Scientist: Let's start with the target, a tautomerase cis-CaaD-like domain-containing protein from Actinomycetes, and the 69-residue minibinder placed on it.

Target sequence: MPLWQLFVPEDAYTEEEKLDLGDRITNIYSDNFDLPRFYTTVIFHDLKPASFLVGGEMRGKFVQVVIVHAARTAGQIAERLGVSEADVNNVFLKLAHEALDPYVPGRGYESELHVENVPHETWNIDGMEPPPPWSEVEKKWARENRSSPYTGADL

Starting binder sequence: NDIDRLFREFRDALREAEAERDRDGEGNLVDFVRDFFREHYPEVEDEDDRREFRRFHRLAILVFEDRER

Backbone model:
Amino acid sequence: MPLWQLFVPEDAYTEEEKLDLGDRITNIYSDNFDLPRFYTTVIFHDLKPASFLVGGEMRGKFVQVVIVHAARTAGQIAERLGVSEADVNNVFLKLAHEALDPYVPGRGYESELHVENVPHETWNIDGMEPPPPWSEVEKKWARENRSSPYTGADL
Amino acid sequence: NDIDRLFREFRDALREAEAERDRDGEGNLVDFVRDFFREHYPEVEDEDDRREFRRFHRLAILVFEDRER
Repeated sequence: MPLWQLFVPEDAYTEEEKLDLGDRITNIYSDNFDLPRFYTTVIFHDLKPASFLVGGEMRGKFVQVVIVHAARTAGQIAERLGVSEADVNNVFLKLAHEALDPYVPGRGYESELHVENVPHETWNIDGMEPPPPWSEVEKKWARENRSSPYTGADL
Repeated sequence: NDIDRLFREFRDALREAEAERDRDGEGNLVDFVRDFFREHYPEVEDEDDRREFRRFHRLAILVFEDRER
């Protein structure tokens, strides 16, 4: 689970543009963090002006992005590389901005983005606890791009 | 496993590289990262492990390039 929720003005993006942006977002995790692609969910919320207020006003050209991580937290990456969590967060934000660039600042939109990290044990896929990061089961799920049953012996 | 061993070695070598840089005031940690991954890549035979090693190499480069700014 990376979950991206993008709250956008209605009619901000065509279906084709949403598919492209969703692919760019998914690529952050599959290209840089070895996540199974199906772990990444991208949801667009098209909002009417009166349903989208910034500073108490209908701002018009604003995108809100809420991101949730469970599979690859900054702590897990930082531990492996022997660097700080702040270092990993800075890299992730850079990658996130690169993915959004043609569709958000490139369209003259203001934005706000944040990442929420949740414990792995609160995360469930198809009724299963997802496998540990970089486990053999996670690698199998990545190759097949779907979940499948496993036991402790498969780890 | 072999990949976990290599990351342990990376962390140890990084600490040494950082200590040398602190003593001498010289050295480039981006070059250290590049050299470490280049030297150790041939030791990784499993295809999934190779992909993981390459992706962590990229992440490490991004981290240390950001630090040097």

How does the binder sit?

Colleague: On two of its helices. From binder helix 1, D4 pairs with target R80, F7 rests on R80, F10 covers L81, and R11 reaches the backbone of R80. Helix 3 does more. D48 and D49 face R143 and K139, E52 bridges R80 and K139 beside W134, and R55 pairs with D34. Further along, F56, L59, L62, V63 and F64 form a greasy strip over L81, W134, F33, V83, V91 and L95, and R67 pairs with D87. Bear in mind that nothing here has been measured: the structures and the binding outcomes are all computed.

Scientist: The first step pairs D48A with F56I. D48 has a salt bridge with R143, and F56 lies on R80, L81 and W134. What happens?

Colleague: The pair is predicted to bind more weakly, so the parent stays. The model gives no pose worth trusting, so new contacts can't be read. One likely factor is that alanine has no charge to offer R143, but the two mutations aren't separated.

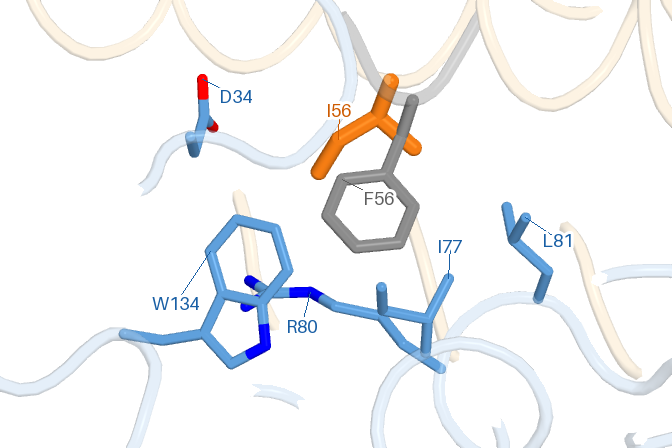
Close-up of F56I, with the old side chain in gray, the new one in orange and target residues D34, I77, R80, L81 and W134 in blue. Dashes in these pictures mark polar contacts in a single prediction; the text follows the consensus of the predictions, so the two can differ.

Scientist: Next, R11Y, F56Q and F64V together. R11 bonds to the backbone of R80 and lies along L81 and G82, F56 is as before, and F64 covers V83.

Colleague: Computed binding goes down sharply, and the parent is kept. Again the pose is too uncertain to read. Glutamine is polar where F56 met L81 and W134, which probably doesn't help, though any of the three could be to blame.

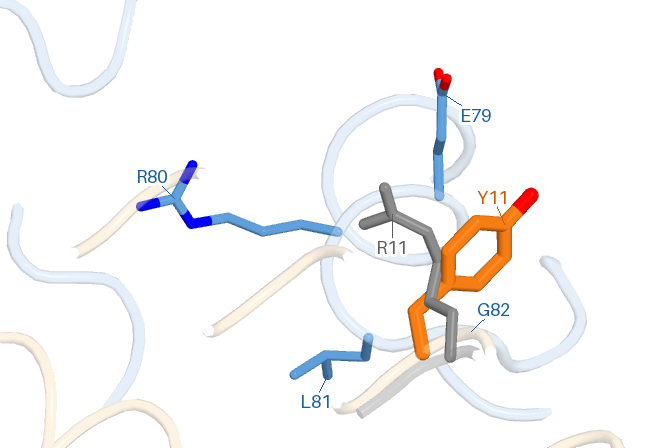
Close-up of R11Y, showing target residues E79, R80, L81 and G82.

Scientist: Then F56Y, L59R and R67N. L59 sits against N32 and F33, and R67 has a salt bridge with D87. Can those positions take more polar groups?

Colleague: Together they are predicted to be very harmful, and the parent doesn't change. No reliable pose comes out. L59R puts a charge where a greasy side chain met F33, and R67N gives up the charge facing D87. Both are plausible causes, neither isolated.

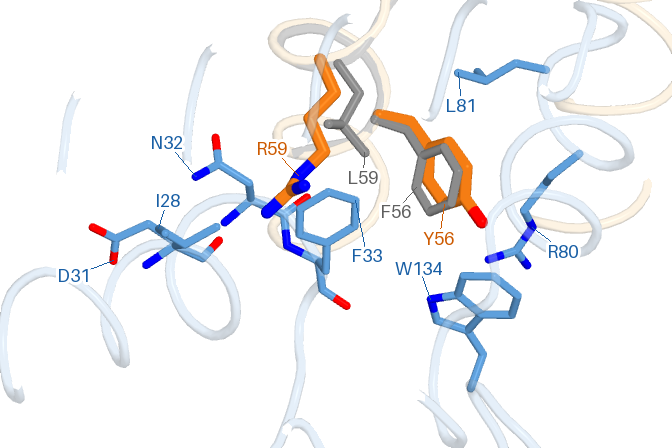
L59R and F56Y laid onto the earlier design's pose, with target residues I28, D31, N32, F33, R80, L81 and W134.

Scientist: Now R55T with V63R. R55 pairs with D34 and bonds to the backbone of S30 and D31, while V63 nestles among V83, D87 and V91.

Colleague: The predicted effect is strongly negative, so both are dropped. The new contacts can't be resolved. I'd suspect the charged arginine beside V83 and V91, but this step can't tell us what R55T does by itself.

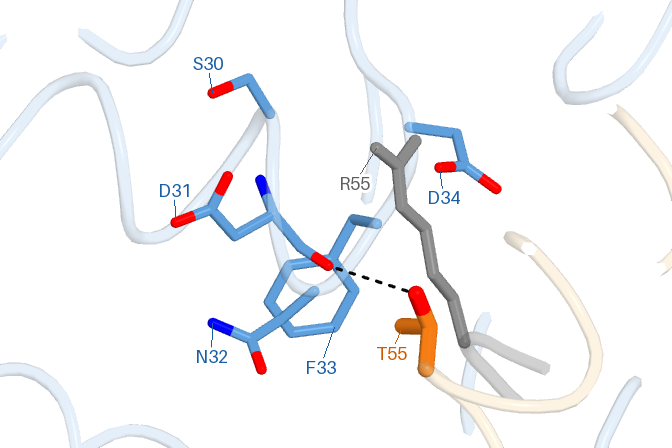
Close-up of R55T, showing target residues S30, D31, N32, F33 and D34.

Scientist: A single mutation this time, E52K. E52 has salt bridges with R80 and K139 and lies on W134.

Colleague: Predicted binding is greatly reduced, and here the blame falls on one residue. The parent stands. There is no dependable pose, but the charge reversal offers a likely reason: lysine would face two positive target residues that glutamate had paired with.

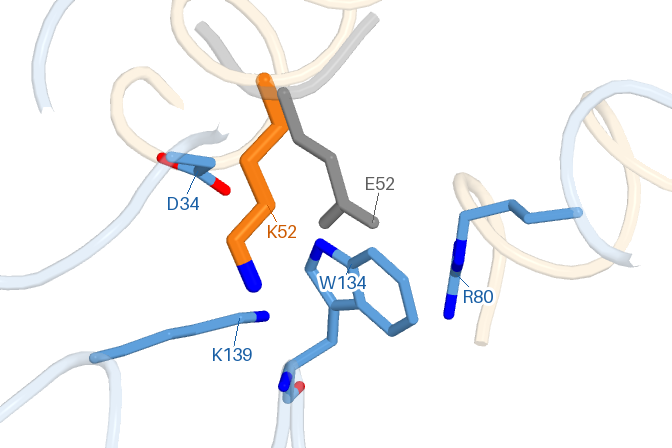
Close-up of E52K, showing target residues D34, R80, W134 and K139.

Scientist: Another single one, L59H, at the leucine that touches N32 and F33?

Colleague: It is predicted to bind far more weakly, and is not carried forward. The model doesn't settle on a pose. Histidine is more polar than leucine, which probably suits the neighborhood of F33 poorly.

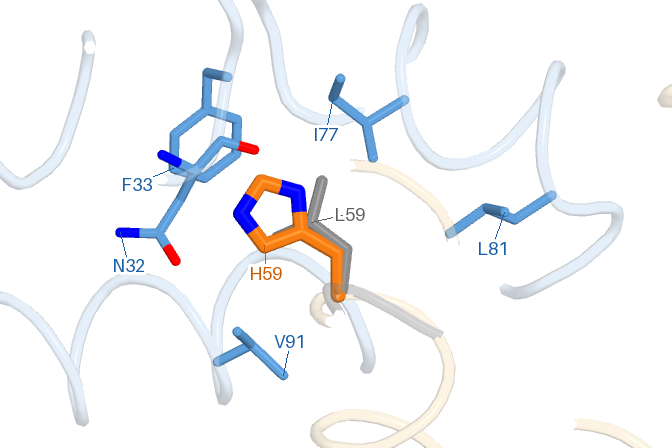
L59H laid onto the earlier design's pose, with target residues N32, F33, I77, L81 and V91.

Scientist: Next come R11K and R51Y. R11 holds the backbone of R80 and lies on R80, L81 and G82; R51 only grazes D34.

Colleague: Together they are predicted to be harmful, though less so than the previous step, and the parent remains. This time the contacts are visible. K11 turns to E79, with a salt bridge and a bond to its backbone, and still touches L81 and G82, but it leaves R80. Y51 just brushes S30 and D34. Losing the R80 contacts may matter, but the pair isn't split.

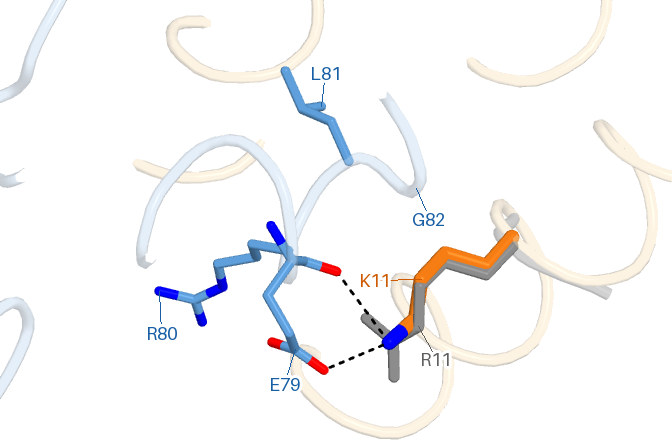
Close-up of R11K, showing target residues E79, R80, L81 and G82.

Scientist: Then F10M, E52H and L59E. F10 covers L81, E52 pairs with R80 and K139, and L59 meets N32 and F33.

Colleague: Computed binding falls a long way, so the parent is unchanged. The pose is unreliable once more. Putting a negative charge near F33 and weakening the one facing R80 and K139 are both reasonable suspects, but they arrive together.

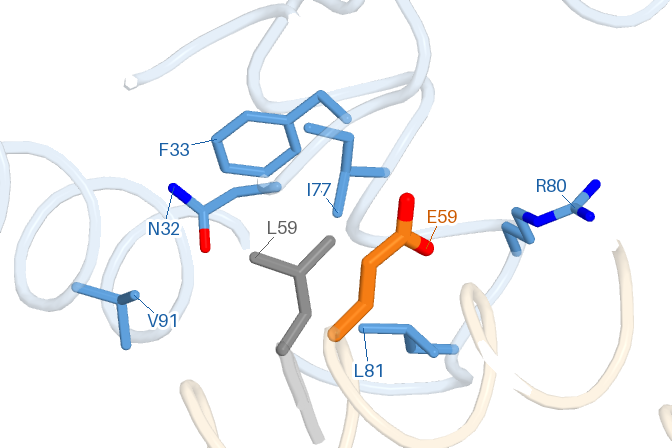
Close-up of L59E, showing target residues N32, F33, I77, R80, L81 and V91.

Scientist: Back to position 55, with R55A alone. That arginine has its salt bridge with D34 and its bonds to the backbone of S30 and D31. Does alanine give up too much?

Colleague: No, the predicted effect is strongly positive, and R55A becomes part of the parent. A55 rests on N32 and D34. Nearby, R51 now forms a salt bridge with D34 and D48 also lies against R143, while L59 lets go of N32 and E52 ends up near D34, a like charge. Perhaps the small alanine leaves D34 to R51, but the contacts alone don't account for so large a gain.

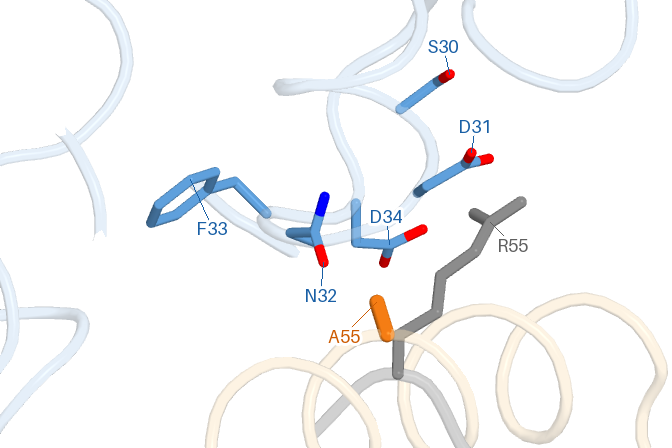
Close-up of R55A, showing target residues S30, D31, N32, F33 and D34.

Scientist: On that new parent, E52K, A55R and F56W. E52 pairs with R80 and touches D34 and W134, A55 sits on N32 and D34, and F56 covers R80, L81 and W134.

Colleague: The trio is predicted to bind much more weakly, and the parent keeps A55. W56 holds its old contacts and adds I77, and R55 regains the salt bridge with D34. K52, though, merely grazes D34, W134 and K139. The lost pairing with R80 is a likely cost, in line with E52K alone, but the tryptophan's own effect stays unknown.

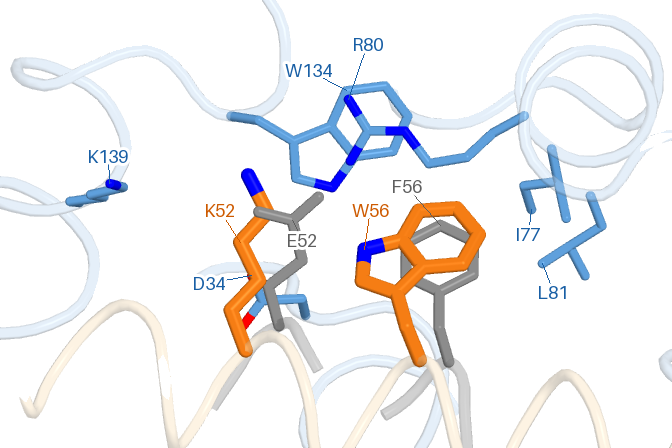
Close-up of F56W and E52K, showing target residues D34, I77, R80, L81, W134 and K139.

Scientist: What about E52W with R67Y? E52 is as just described, and R67 has its salt bridge with D87.

Colleague: Predicted binding is heavily reduced, and both are left out. It isn't for want of contact: W52 bonds to D34 and lies on D34, P133, W134 and K139, and Y67 bonds to D87 and rests on it. However, both are neutral, so the salt bridges with R80 and D87 are gone, which may be the problem.

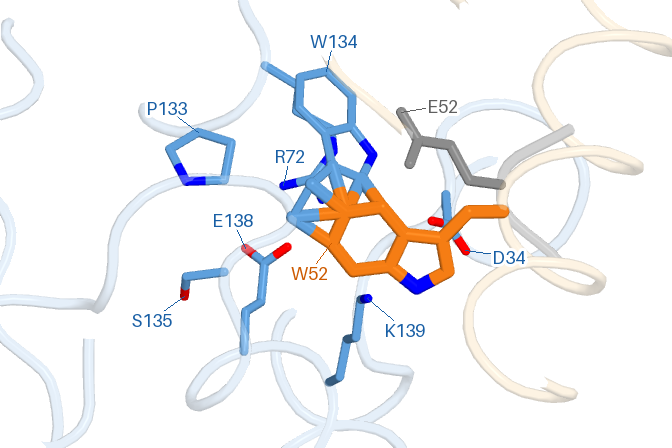
Close-up of E52W, showing target residues D34, R72, P133, W134, S135, E138 and K139.

Scientist: Now G27P and V63I. G27 is in a loop away from the target, and V63 sits on V83, D87 and V91.

Colleague: Computed binding goes up, and both join the parent. P27 still touches nothing, and I63 keeps the same three neighbors. Isoleucine is slightly larger and just as greasy, and proline tends to stiffen a loop. Either could help, and the step doesn't say which.

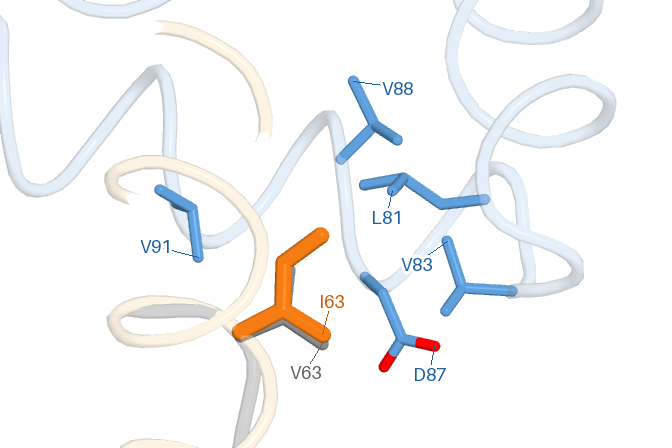
Close-up of V63I, showing target residues L81, V83, D87, V88 and V91.

Scientist: Next, L6I, F7L and D66H. L6 has no steady contact with the target, F7 rests on R80, and D66 has a salt bridge with K94.

Colleague: Together they are predicted to be helpful, so all three are carried forward. L7 still lies on R80 and I6 still touches nothing, while H66 swaps K94 for N90. Giving up a salt bridge would not normally look like a gain, and the contacts don't explain this one.

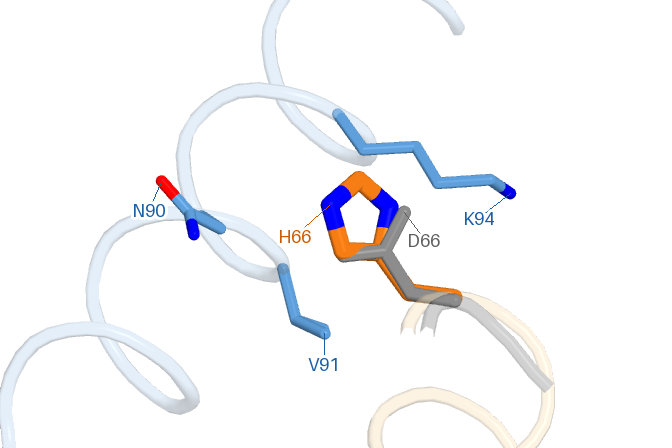
Close-up of D66H, showing target residues N90, V91 and K94.

Scientist: Then R21H, at a helix 1 residue that doesn't reach the target?

Colleague: Predicted binding is about unchanged, so the parent stays as it is. H21 doesn't reach the target either, which fits.

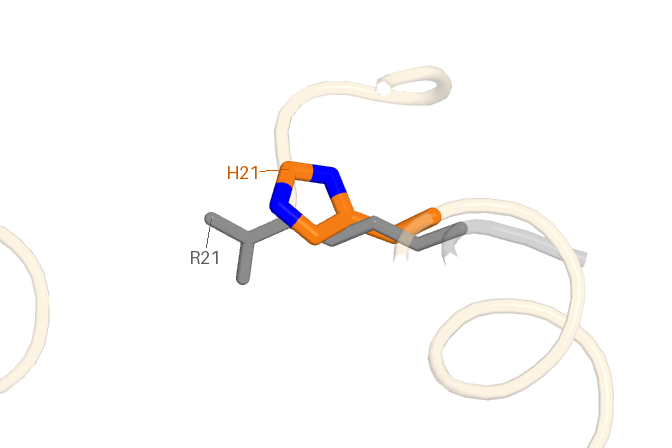
Close-up of R21H, where no target residue is close enough to be drawn.

Scientist: And D46T, in the loop before helix 3, also clear of the target?

Colleague: This one looks harmless in the predictions, with no real change, and it isn't adopted. T46 makes no contact, although R51 now also lies against D34.

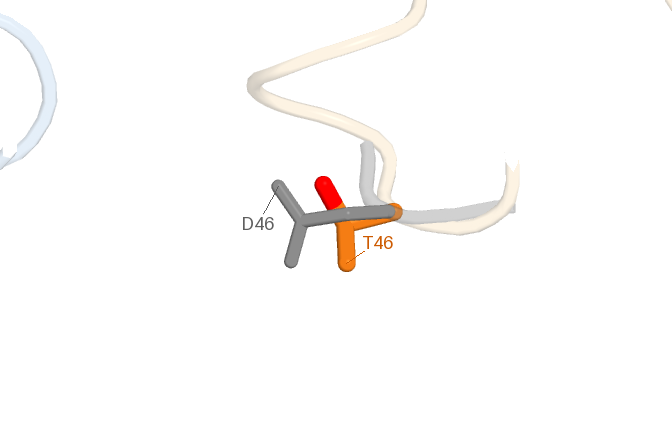
Close-up of D46T, where no target residue is close enough to be drawn.

Scientist: R34H is on helix 2, again without a target contact.

Colleague: The predicted effect is close to nil, and the parent holds. H34 remains out of reach of the target.

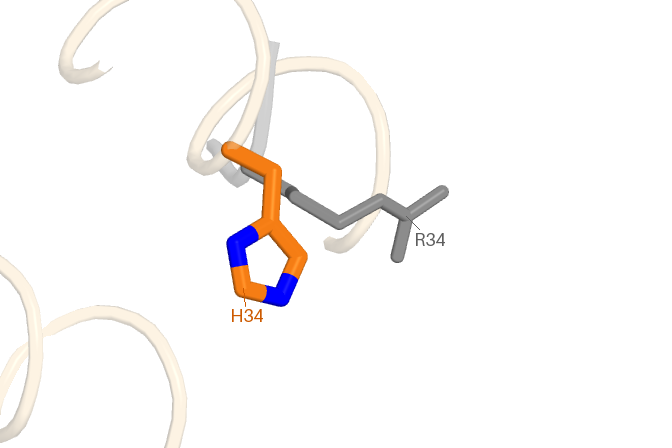
Close-up of R34H, where no target residue is close enough to be drawn.

Scientist: Now D48E, R51D and I63V. D48 pairs with R143 and touches K139, R51 pairs with D34, and I63 covers V83, D87 and V91.

Colleague: The combination is predicted to bind more weakly, and the parent is kept. E48 and V63 reproduce the old contacts. D51 hardly meets D34, and L59 shifts from L81 and V91 toward N32. Two negative charges, D51 and D34, probably repel, which makes R51D the natural suspect, though it isn't tested alone.

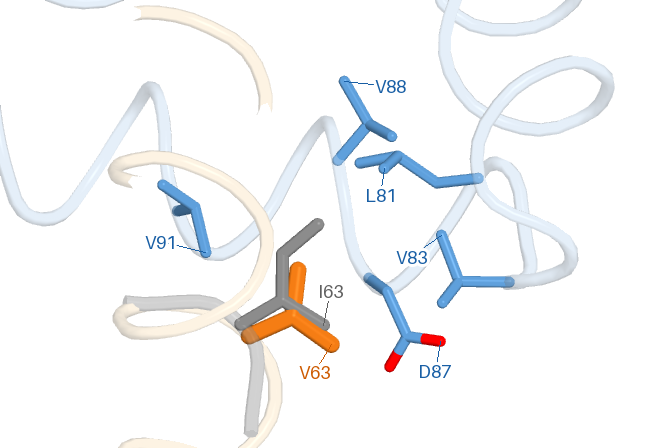
Close-up of I63V, showing target residues L81, V83, D87, V88 and V91.

Scientist: F64M alone, where the phenylalanine covers V83?

Colleague: Predicted binding is essentially unchanged, so F64 stays. M64 only skims V83, while R58 picks up a bond to N32. Methionine is also greasy, which may be enough here.

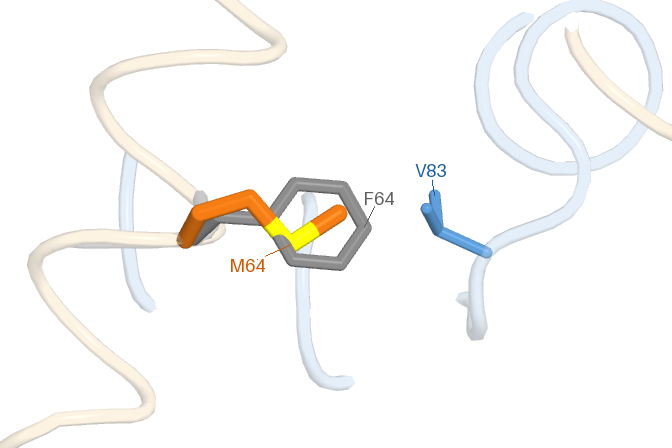
Close-up of F64M, showing target residue V83.

Scientist: And R8E, a charge reversal on helix 1 at a residue with no target contact?

Colleague: Computed binding neither rises nor falls noticeably, and the parent is retained. E8 touches nothing on the target, so its charge seems to matter little.

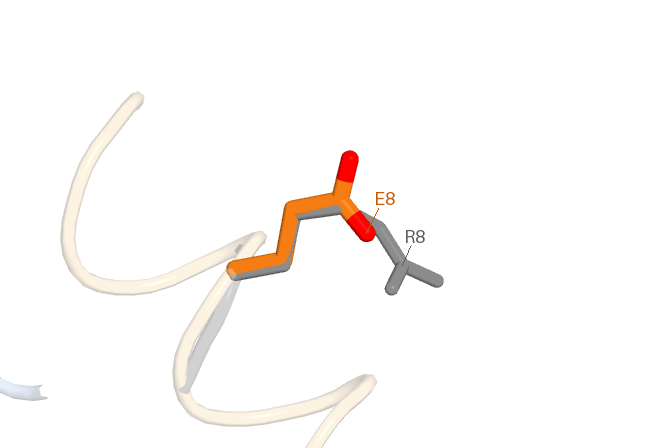
Close-up of R8E, where no target residue is close enough to be drawn.

Scientist: So which design comes out on top?

Colleague: The parent as it now stands, with L6I, F7L, G27P, R55A, V63I and D66H. It is predicted to bind far more tightly than the start.

Final binder sequence: NDIDRILREFRDALREAEAERDRDGEPNLVDFVRDFFREHYPEVEDEDDRREFRAFHRLAILIFEHRER

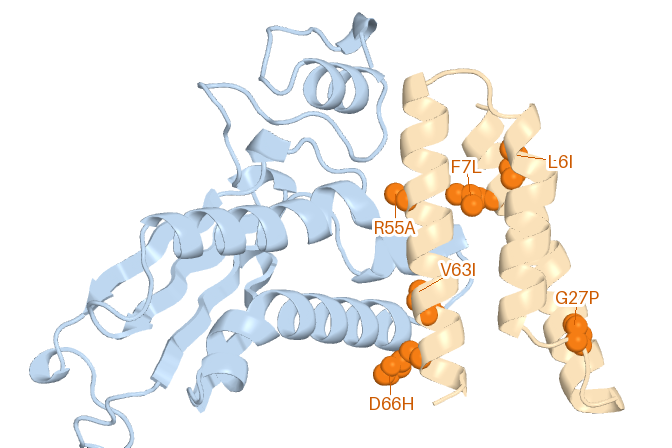
The whole final complex, with the target in pale blue, the binder in pale orange and the side chains that differ from the start as orange spheres.

Scientist: What does this target want from a binder, then?

Colleague: The predictions favor a negative side chain at position 52, facing target R80 and K139. Lysine there fails alone, and histidine and tryptophan fail in company. They also favor a greasy residue at 59, near F33, L81 and V91: histidine alone is very harmful, and the steps with arginine or glutamate do badly too. At 55, small alanine clearly beats arginine, with R51 left to pair with D34.

Other positions are less certain, because their mutations came in groups. Keeping phenylalanine at 56 over L81 and W134, arginine at 11 by R80, a negative charge at 48 for R143 and a positive one at 67 for D87 all look prudent. Position 63 seems to want a greasy side chain against V83 and V91, and 64 accepts methionine as well as phenylalanine. What to avoid is a charge set among the greasy contacts, or one facing its own kind, as at 52. Residues that never reach the target, such as 8, 21, 34 and 46, offer little to gain in the swaps tried.